# Substitutions in a nanobody directed at an archaeal KEOPS complex subunit

The target is a subunit of the archaeal KEOPS complex.

Target sequence: MKVRCKIWIDCSTPEHAAIINRAVSIDNERYITSKPNGTFIEAEAEAESILSLLHTIDDFLSCVSLAKKSIEAAEK

Starting nanobody, numbered sequentially: DVQLQASGGGSVQAGGSLRLSCVASQNIYSFNFLGWYRQVPGSQRERVALIHKDDTDYAGSVEGRFTISRDNAKNSIYLQMNNLKPEDSAVYYCRATGSGSYWGQGTQVTVSS

In silico complex, binder last:
Amino acid sequence: MKVRCKIWIDCSTPEHAAIINRAVSIDNERYITSKPNGTFIEAEAEAESILSLLHTIDDFLSCVSLAKKSIEAAEK
Amino acid sequence: DVQLQASGGGSVQAGGSLRLSCVASQNIYSFNFLGWYRQVPGSQRERVALIHKDDTDYAGSVEGRFTISRDNAKNSIYLQMNNLKPEDSAVYYCRATGSGSYWGQGTQVTVSS
Repeated sequence: MKVRCKIWIDCSTPEHAAIINRAVSIDNERYITSKPNGTFIEAEAEAESILSLLHTIDDFLSCVSLAKKSIEAAEK
Repeated sequence: DVQLQASGGGSVQAGGSLRLSCVASQNIYSFNFLGWYRQVPGSQRERVALIHKDDTDYAGSVEGRFTISRDNAKNSIYLQMNNLKPEDSAVYYCRATGSGSYWGQGTQVTVSS
């Protein structure tokens, strides 16, 4: 079985999308890639099972969420 | 190439505490994310705690019991584990993510009833 997912995250501003994407970009040891596009982060993930895909996405979204918290704290 | 050395595991009774340490061979302040993950044999590695700058995030099963921290001067990441439960038994791995992703070799935590 092979499963694939595409995710669009609206970061409200292009600056936030770029900053968050730079923070979460990881090469070679992930089954997910991401890039900024306007106010969005576009991510693609694939795995050989639904459970593996869910774990990959959960880890990615946790990193995005934490990076977003850090930006909001700095812009207080 | 970054090397991470995890330590501090061991055996403890339920309700006990342990403190895990992870020492990096390079400055950790250059990484975007530092974290701890754990794995039970036969299962996928699960995220336990993340830190980015001064912000932290925890898995629901450990929130309120575990605390991740960093000491940039010592190139070290810590996980304070309090009120340990048998379900916390696993191999714990530290991770550093930035321009690449690096994993420690793991340290065994065993919590007995």

All structures and binding changes come from a model's predictions of each interface, not from measurement.

## Phenylalanine 33 to leucine

Changing phenylalanine 33 to leucine in CDR1 is predicted to stabilize the complex greatly. The ring lies against the target's Ala23, Val24, Cys63 and Leu66, whereas leucine keeps only Cys63. The smaller side chain may let the nanobody settle closer: despite some losses elsewhere, its Phe31 now reaches the target's Arg22, and its Arg47 gains a salt bridge to Asp59. This mutant becomes the current lead.

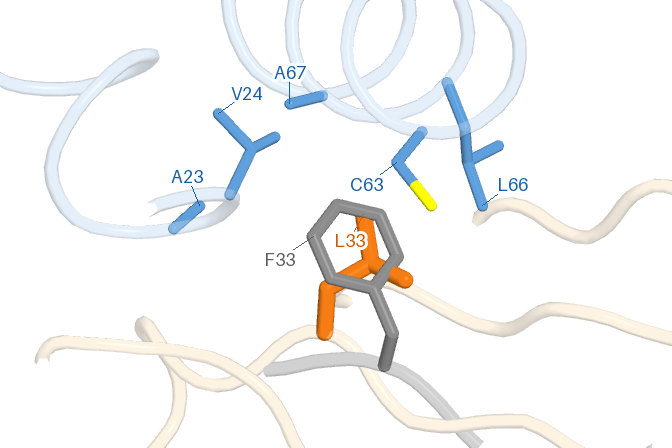
Phenylalanine 33 (old, gray) to leucine (new, orange), with target Ala23, Val24, Cys63 and Leu66 in blue. The close-ups each come from a single predicted structure, whose polar contacts are dashed; the text goes by what most predictions agree on, which may be fewer bonds.

## Leucine 33 to serine

Substituting leucine 33 to serine is predicted to destabilize the complex severely, and the model cannot place the mutant reliably. Leucine rests on the target's Cys63, and a small polar side chain probably leaves this hydrophobic patch unfilled. Leucine stays.

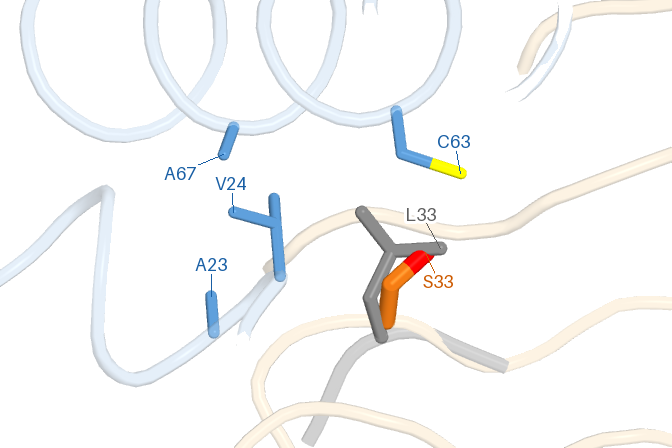
Leucine 33 to serine, overlaid on the lead's pose, near target Val24 and Cys63.

## Threonine 97 to valine

In CDR3, threonine 97 to valine is predicted to be strongly destabilizing, leaving no dependable binding geometry. Threonine hydrogen-bonds to the backbone of the target's Ala23 while touching Val24 and Ile26. Valine has nearly the same shape but no hydroxyl, which points to that bond as the reason to keep threonine.

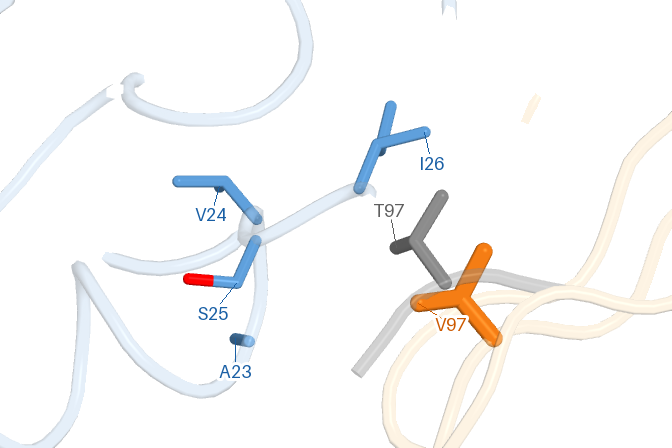
Threonine 97 to valine, beside target Ala23, Val24 and Ile26.

## Glycine 98 to serine

The glycine 98 to serine mutant is predicted to destabilize the complex and is set aside. Glycine forms a backbone hydrogen bond with the target's Ala23; serine loses it and only grazes Arg22 and Ser25. Even a small side chain may keep CDR3 from lying close to the target.

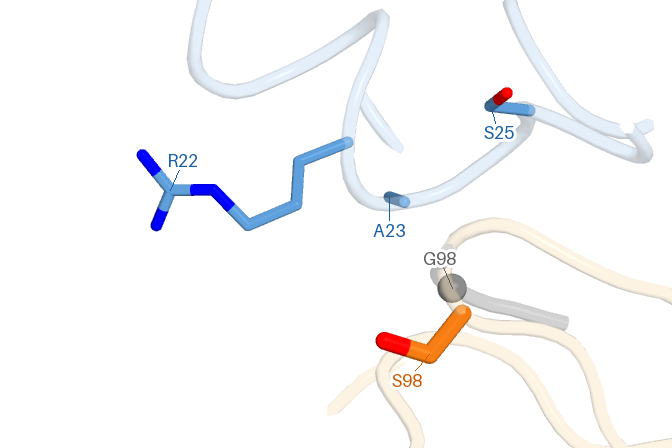
Glycine 98 to serine, beside target Arg22, Ala23 and Ser25.

## Leucine 33 to tyrosine and glycine 100 to isoleucine

Together, leucine 33 to tyrosine and glycine 100 to isoleucine are predicted to destabilize the complex greatly. With no trustworthy structure, the cause is uncertain. Tyrosine may crowd the target's Cys63, while isoleucine could disturb the CDR3 backbone bond to the target's Ser25. Neither is kept.

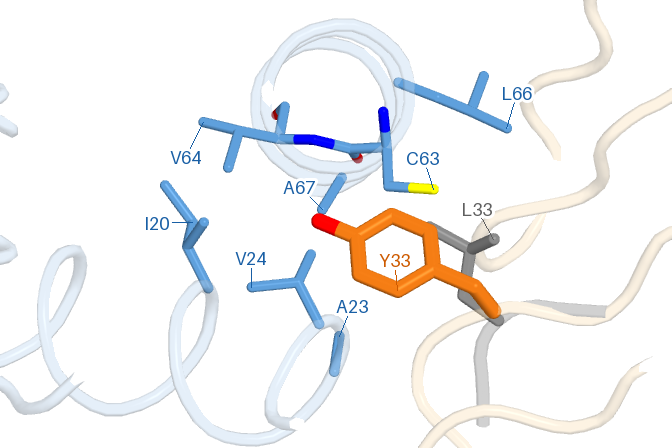
Leucine 33 to tyrosine, overlaid on the lead's pose, among target Ala23, Val24, Cys63 and Leu66.

## Phenylalanine 31 to methionine

Changing phenylalanine 31 to methionine in CDR1 leaves predicted stability essentially unchanged. The ring lies against the target's Arg22, whereas methionine merely brushes Ile19 and Ala23, so the ring contact seems to contribute little. The current lead retains phenylalanine.

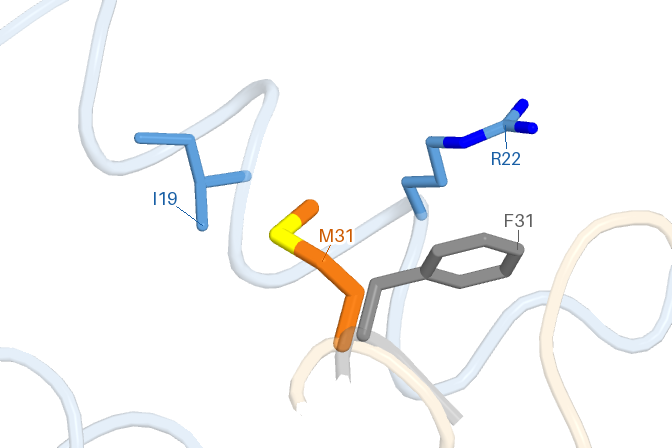
Phenylalanine 31 to methionine, near target Ile19 and Arg22.

## Isoleucine 51 to leucine and serine 101 to isoleucine

Pairing isoleucine 51 to leucine with serine 101 to isoleucine is predicted to destabilize the complex sharply, and the mutant's position becomes uncertain. Ile51 in CDR2 hardly reaches the target, but Ser101 in CDR3 nestles against the target's Ile26 and Glu29 and bonds through its backbone to Asn28. Crowding there is plausible, although the paired change prevents a firm assignment. Both are dropped.

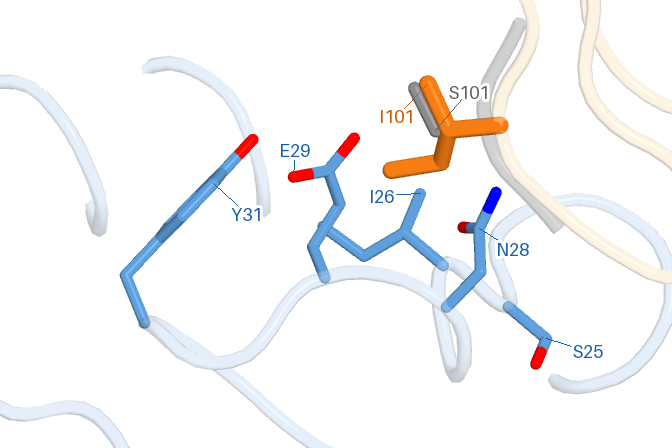
Serine 101 to isoleucine, overlaid on the lead's pose, beside target Ile26, Asn28 and Glu29.

## Serine 99 to leucine and serine 101 to aspartate

A large destabilization is predicted for serine 99 to leucine with serine 101 to aspartate, and no credible pose emerges. Ser99 only skims the target's Arg22 and Ser25, while an aspartate replacing Ser101 would bring negative charge beside the target's Glu29. Repulsion may contribute, though leucine cannot be excluded. The current lead stands.

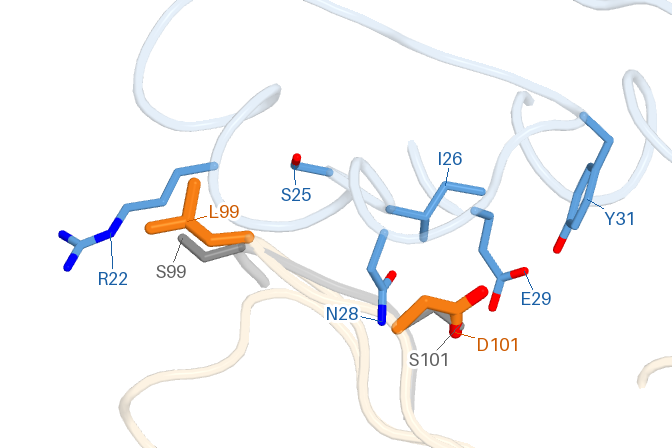
Serine 99 to leucine and serine 101 to aspartate, overlaid on the lead's pose, near target Arg22, Ser25 and Glu29.

## Aspartate 55 to phenylalanine and serine 99 to glutamate

Combining aspartate 55 to phenylalanine with serine 99 to glutamate is predicted to stabilize the complex. In CDR2, phenylalanine preserves contact with the target's Lys69 and Ser70 and extends to Ala73. In CDR3, glutamate turns a glancing approach to the target's Arg22 into close packing, a salt bridge and a backbone hydrogen bond. Either the added surface or the complementary charge could account for the gain, and both substitutions enter the current lead.

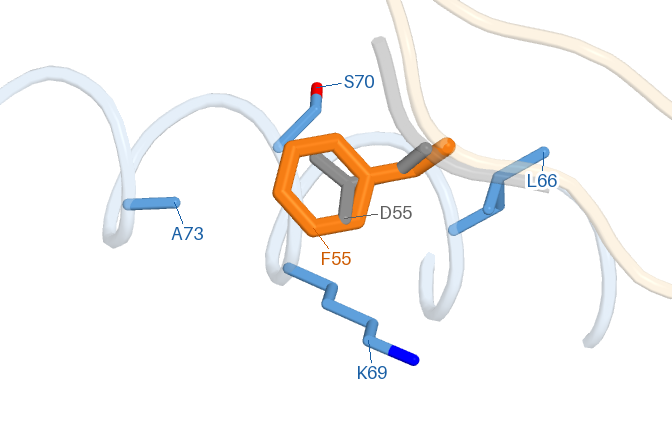
Aspartate 55 to phenylalanine, beside target Lys69, Ser70 and Ala73.

## Lysine 53 to asparagine and phenylalanine 55 to threonine

Further stabilization is predicted when lysine 53 to asparagine accompanies phenylalanine 55 to threonine. Asparagine largely withdraws from the target's Ser70, which the nanobody's His52 now packs against. Threonine exchanges the target's Ala73 for Leu66 while retaining Lys69 and Ser70. The shorter side chains may seat CDR2 better on this helix, and the pair is carried forward.

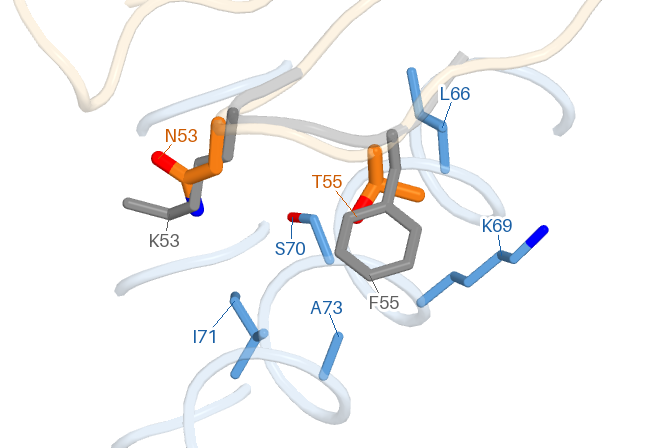
Lysine 53 to asparagine and phenylalanine 55 to threonine, along target Leu66, Lys69, Ser70 and Ala73.

## Leucine 33 to phenylalanine and threonine 55 to aspartate

Restoring two starting residues, leucine 33 to phenylalanine and threonine 55 to aspartate, is predicted to destabilize the complex greatly, with no reliable docking. In the current lead, leucine covers the target's Cys63 and Leu66, and threonine also meets Leu66. The earlier single substitution at position 33 makes the returning ring a likely contributor, but aspartate may share responsibility. Neither is retained.

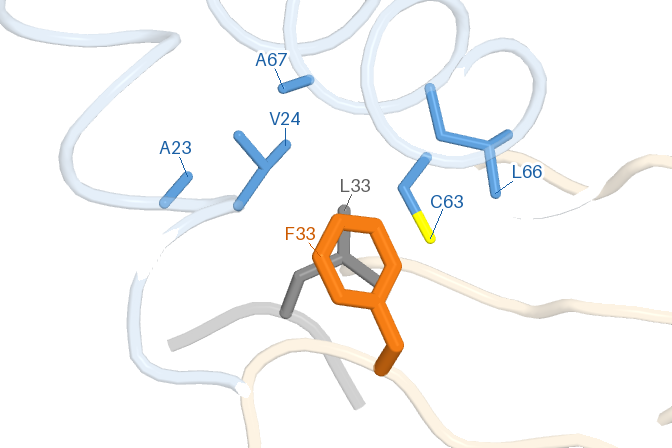
Leucine 33 to phenylalanine, among target Ala23, Val24, Cys63 and Leu66.

## Glycine 100 to isoleucine and serine 101 to tyrosine

The mutant carrying glycine 100 to isoleucine and serine 101 to tyrosine is predicted to destabilize the complex. Isoleucine gives up glycine's backbone bond to the target's Ser25 for a faint touch on Asn28. Tyrosine keeps serine's hydrogen bonds to the target's Asn28 and Glu29 but no longer packs against Glu29. The added bulk apparently fits this target loop less well, and the current lead is unchanged.

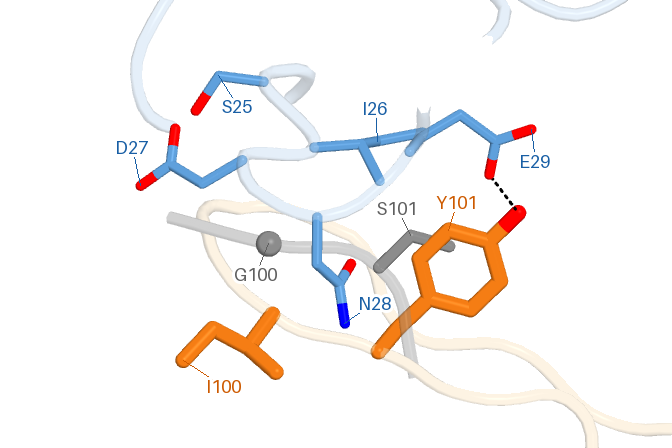
Glycine 100 to isoleucine and serine 101 to tyrosine, along target Ser25, Ile26, Asn28 and Glu29.

## Leucine 50 to glycine and arginine 95 to lysine

Leucine 50 to glycine with arginine 95 to lysine is also predicted to be destabilizing, and is discarded. Lysine preserves the CDR3 salt bridge to the target's Asp59, but glycine removes most of the CDR2 packing on Cys63 and Leu66. The nanobody's Arg47 also loses its bonds to the target's Asp58, Asp59 and Ser62, suggesting that the disturbance spreads to the framework.

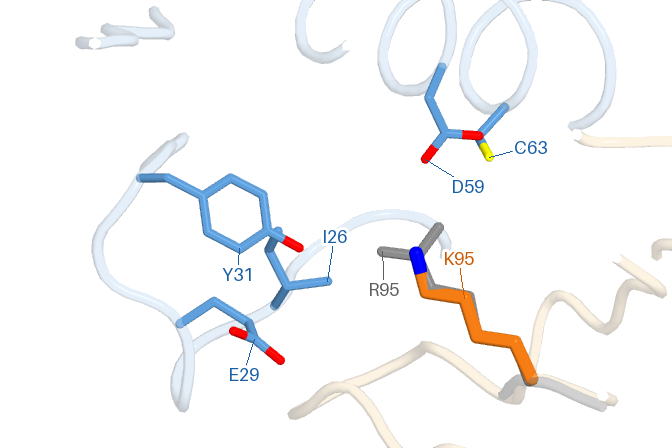
Arginine 95 to lysine, near target Glu29, Tyr31 and Asp59.

## Leucine 50 to valine and histidine 52 to isoleucine

The complex is predicted to be severely destabilized by leucine 50 to valine with histidine 52 to isoleucine, and no convincing arrangement remains. Histidine spans the target's Ala23, Leu66 and Ala67 and hydrogen-bonds to Ser70. Isoleucine cannot supply that bond, and valine may fall short of the target's Cys63 and Leu66. The current lead keeps both original residues.

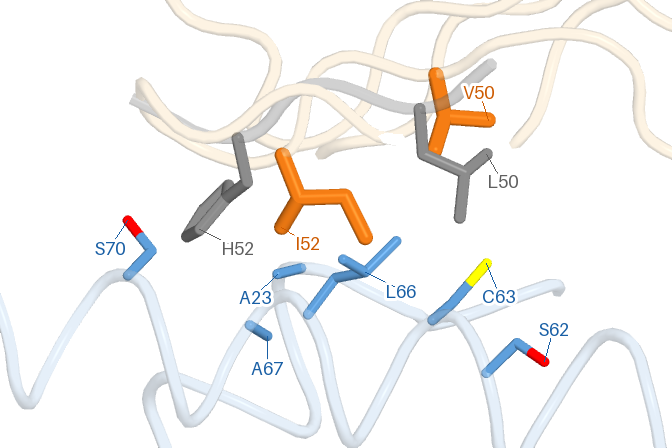
Leucine 50 to valine and histidine 52 to isoleucine, facing target Cys63, Leu66, Ala67 and Ser70.

## Arginine 95 to serine and tyrosine 102 to aspartate

Introducing arginine 95 to serine and tyrosine 102 to aspartate is predicted to destabilize the complex greatly. Neither new residue holds a consistent contact, and the nanobody's Glu99 loses its backbone bonds to the target's Arg22 and Ser25. Tyrosine only grazes the target's Asn28, so arginine's lost salt bridge to Asp59 is the more obvious cost, although aspartate also adds charge near an acidic surface. The pair is rejected.

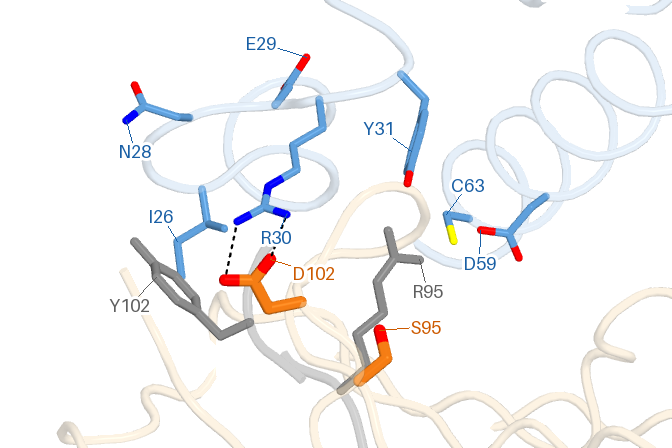
Arginine 95 to serine and tyrosine 102 to aspartate, near target Asn28, Glu29 and Asp59.

## Threonine 97 to leucine and serine 101 to phenylalanine

Threonine 97 to leucine with serine 101 to phenylalanine is predicted to destabilize the complex, so the current lead remains. Leucine adds packing on the target's Val24 and Cys63 but forfeits the bond to Ala23, and phenylalanine loses serine's bonds to Asn28 and Glu29. The nanobody's Gly98 and Glu99 also lose backbone bonds. Extra hydrophobic contact seemingly cannot replace this polar network.

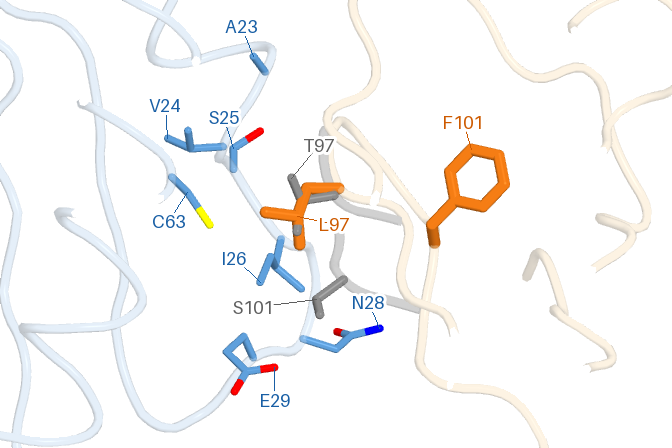
Threonine 97 to leucine and serine 101 to phenylalanine, near target Ala23, Val24, Ile26 and Glu29.

## Threonine 55 to glutamate and glycine 100 to arginine

Predicted stability barely moves with threonine 55 to glutamate and glycine 100 to arginine. Glutamate gains a salt bridge to the target's Lys69 and reaches Ala73, but leaves Leu66. Arginine trades the backbone bond to the target's Ser25 for packing on Asn28. Gains and losses may cancel, and neither substitution is adopted.

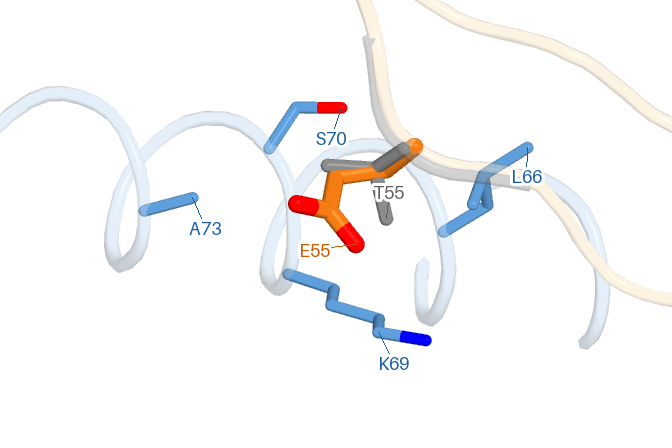
Threonine 55 to glutamate, beside target Leu66, Lys69, Ser70 and Ala73.

## The resulting nanobody and the preferences of the target

The best design carries phenylalanine 33 to leucine, lysine 53 to asparagine, aspartate 55 to threonine and serine 99 to glutamate. It is predicted to form a far more stable complex than the starting nanobody, with a confidently modelled interface.

Final sequence: DVQLQASGGGSVQAGGSLRLSCVASQNIYSFNLLGWYRQVPGSQRERVALIHNDTTDYAGSVEGRFTISRDNAKNSIYLQMNNLKPEDSAVYYCRATGEGSYWGQGTQVTVSS

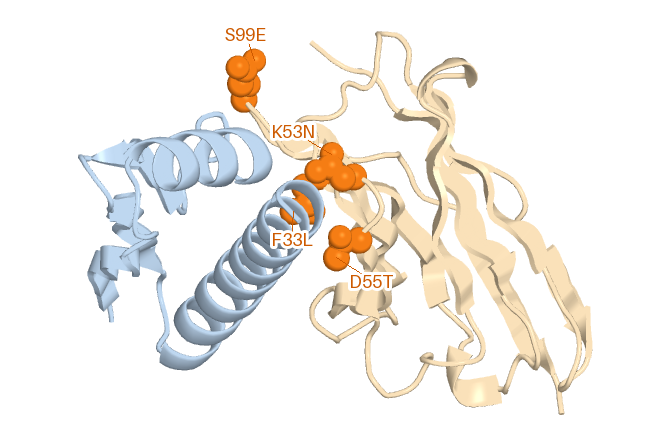
The final complex, with the target pale blue, the nanobody pale orange and the substituted side chains as orange spheres.

The predictions favor medium-sized hydrophobic side chains over the target's Cys63 and Leu66, supplied by the nanobody's Leu33 and Leu50, with His52 bonding to the target's Ser70. Nanobody position 33 fares worse with either an aromatic ring or serine, whereas position 55 appears more tolerant. Charge should be complementary: the nanobody's Arg47 faces the target's Asp58 and Asp59, Arg95 also meets Asp59, and Glu99 pairs with the target's Arg22.

Along the target's stretch from Arg22 to Glu29, the predictions favor a close-lying, hydrogen-bonded CDR3, with the hydroxyl of Thr97, glycine at 98 and serine at 101. Nanobody position 100 accommodates arginine in one pairing, but both mutants with isoleucine there fare worse. The changes to avoid are hydrophobic replacements at nanobody positions 97 and 101, added bulk at 98 and, less certainly, lost positive charge opposite the target's Asp59 or new negative charge beside its Glu29.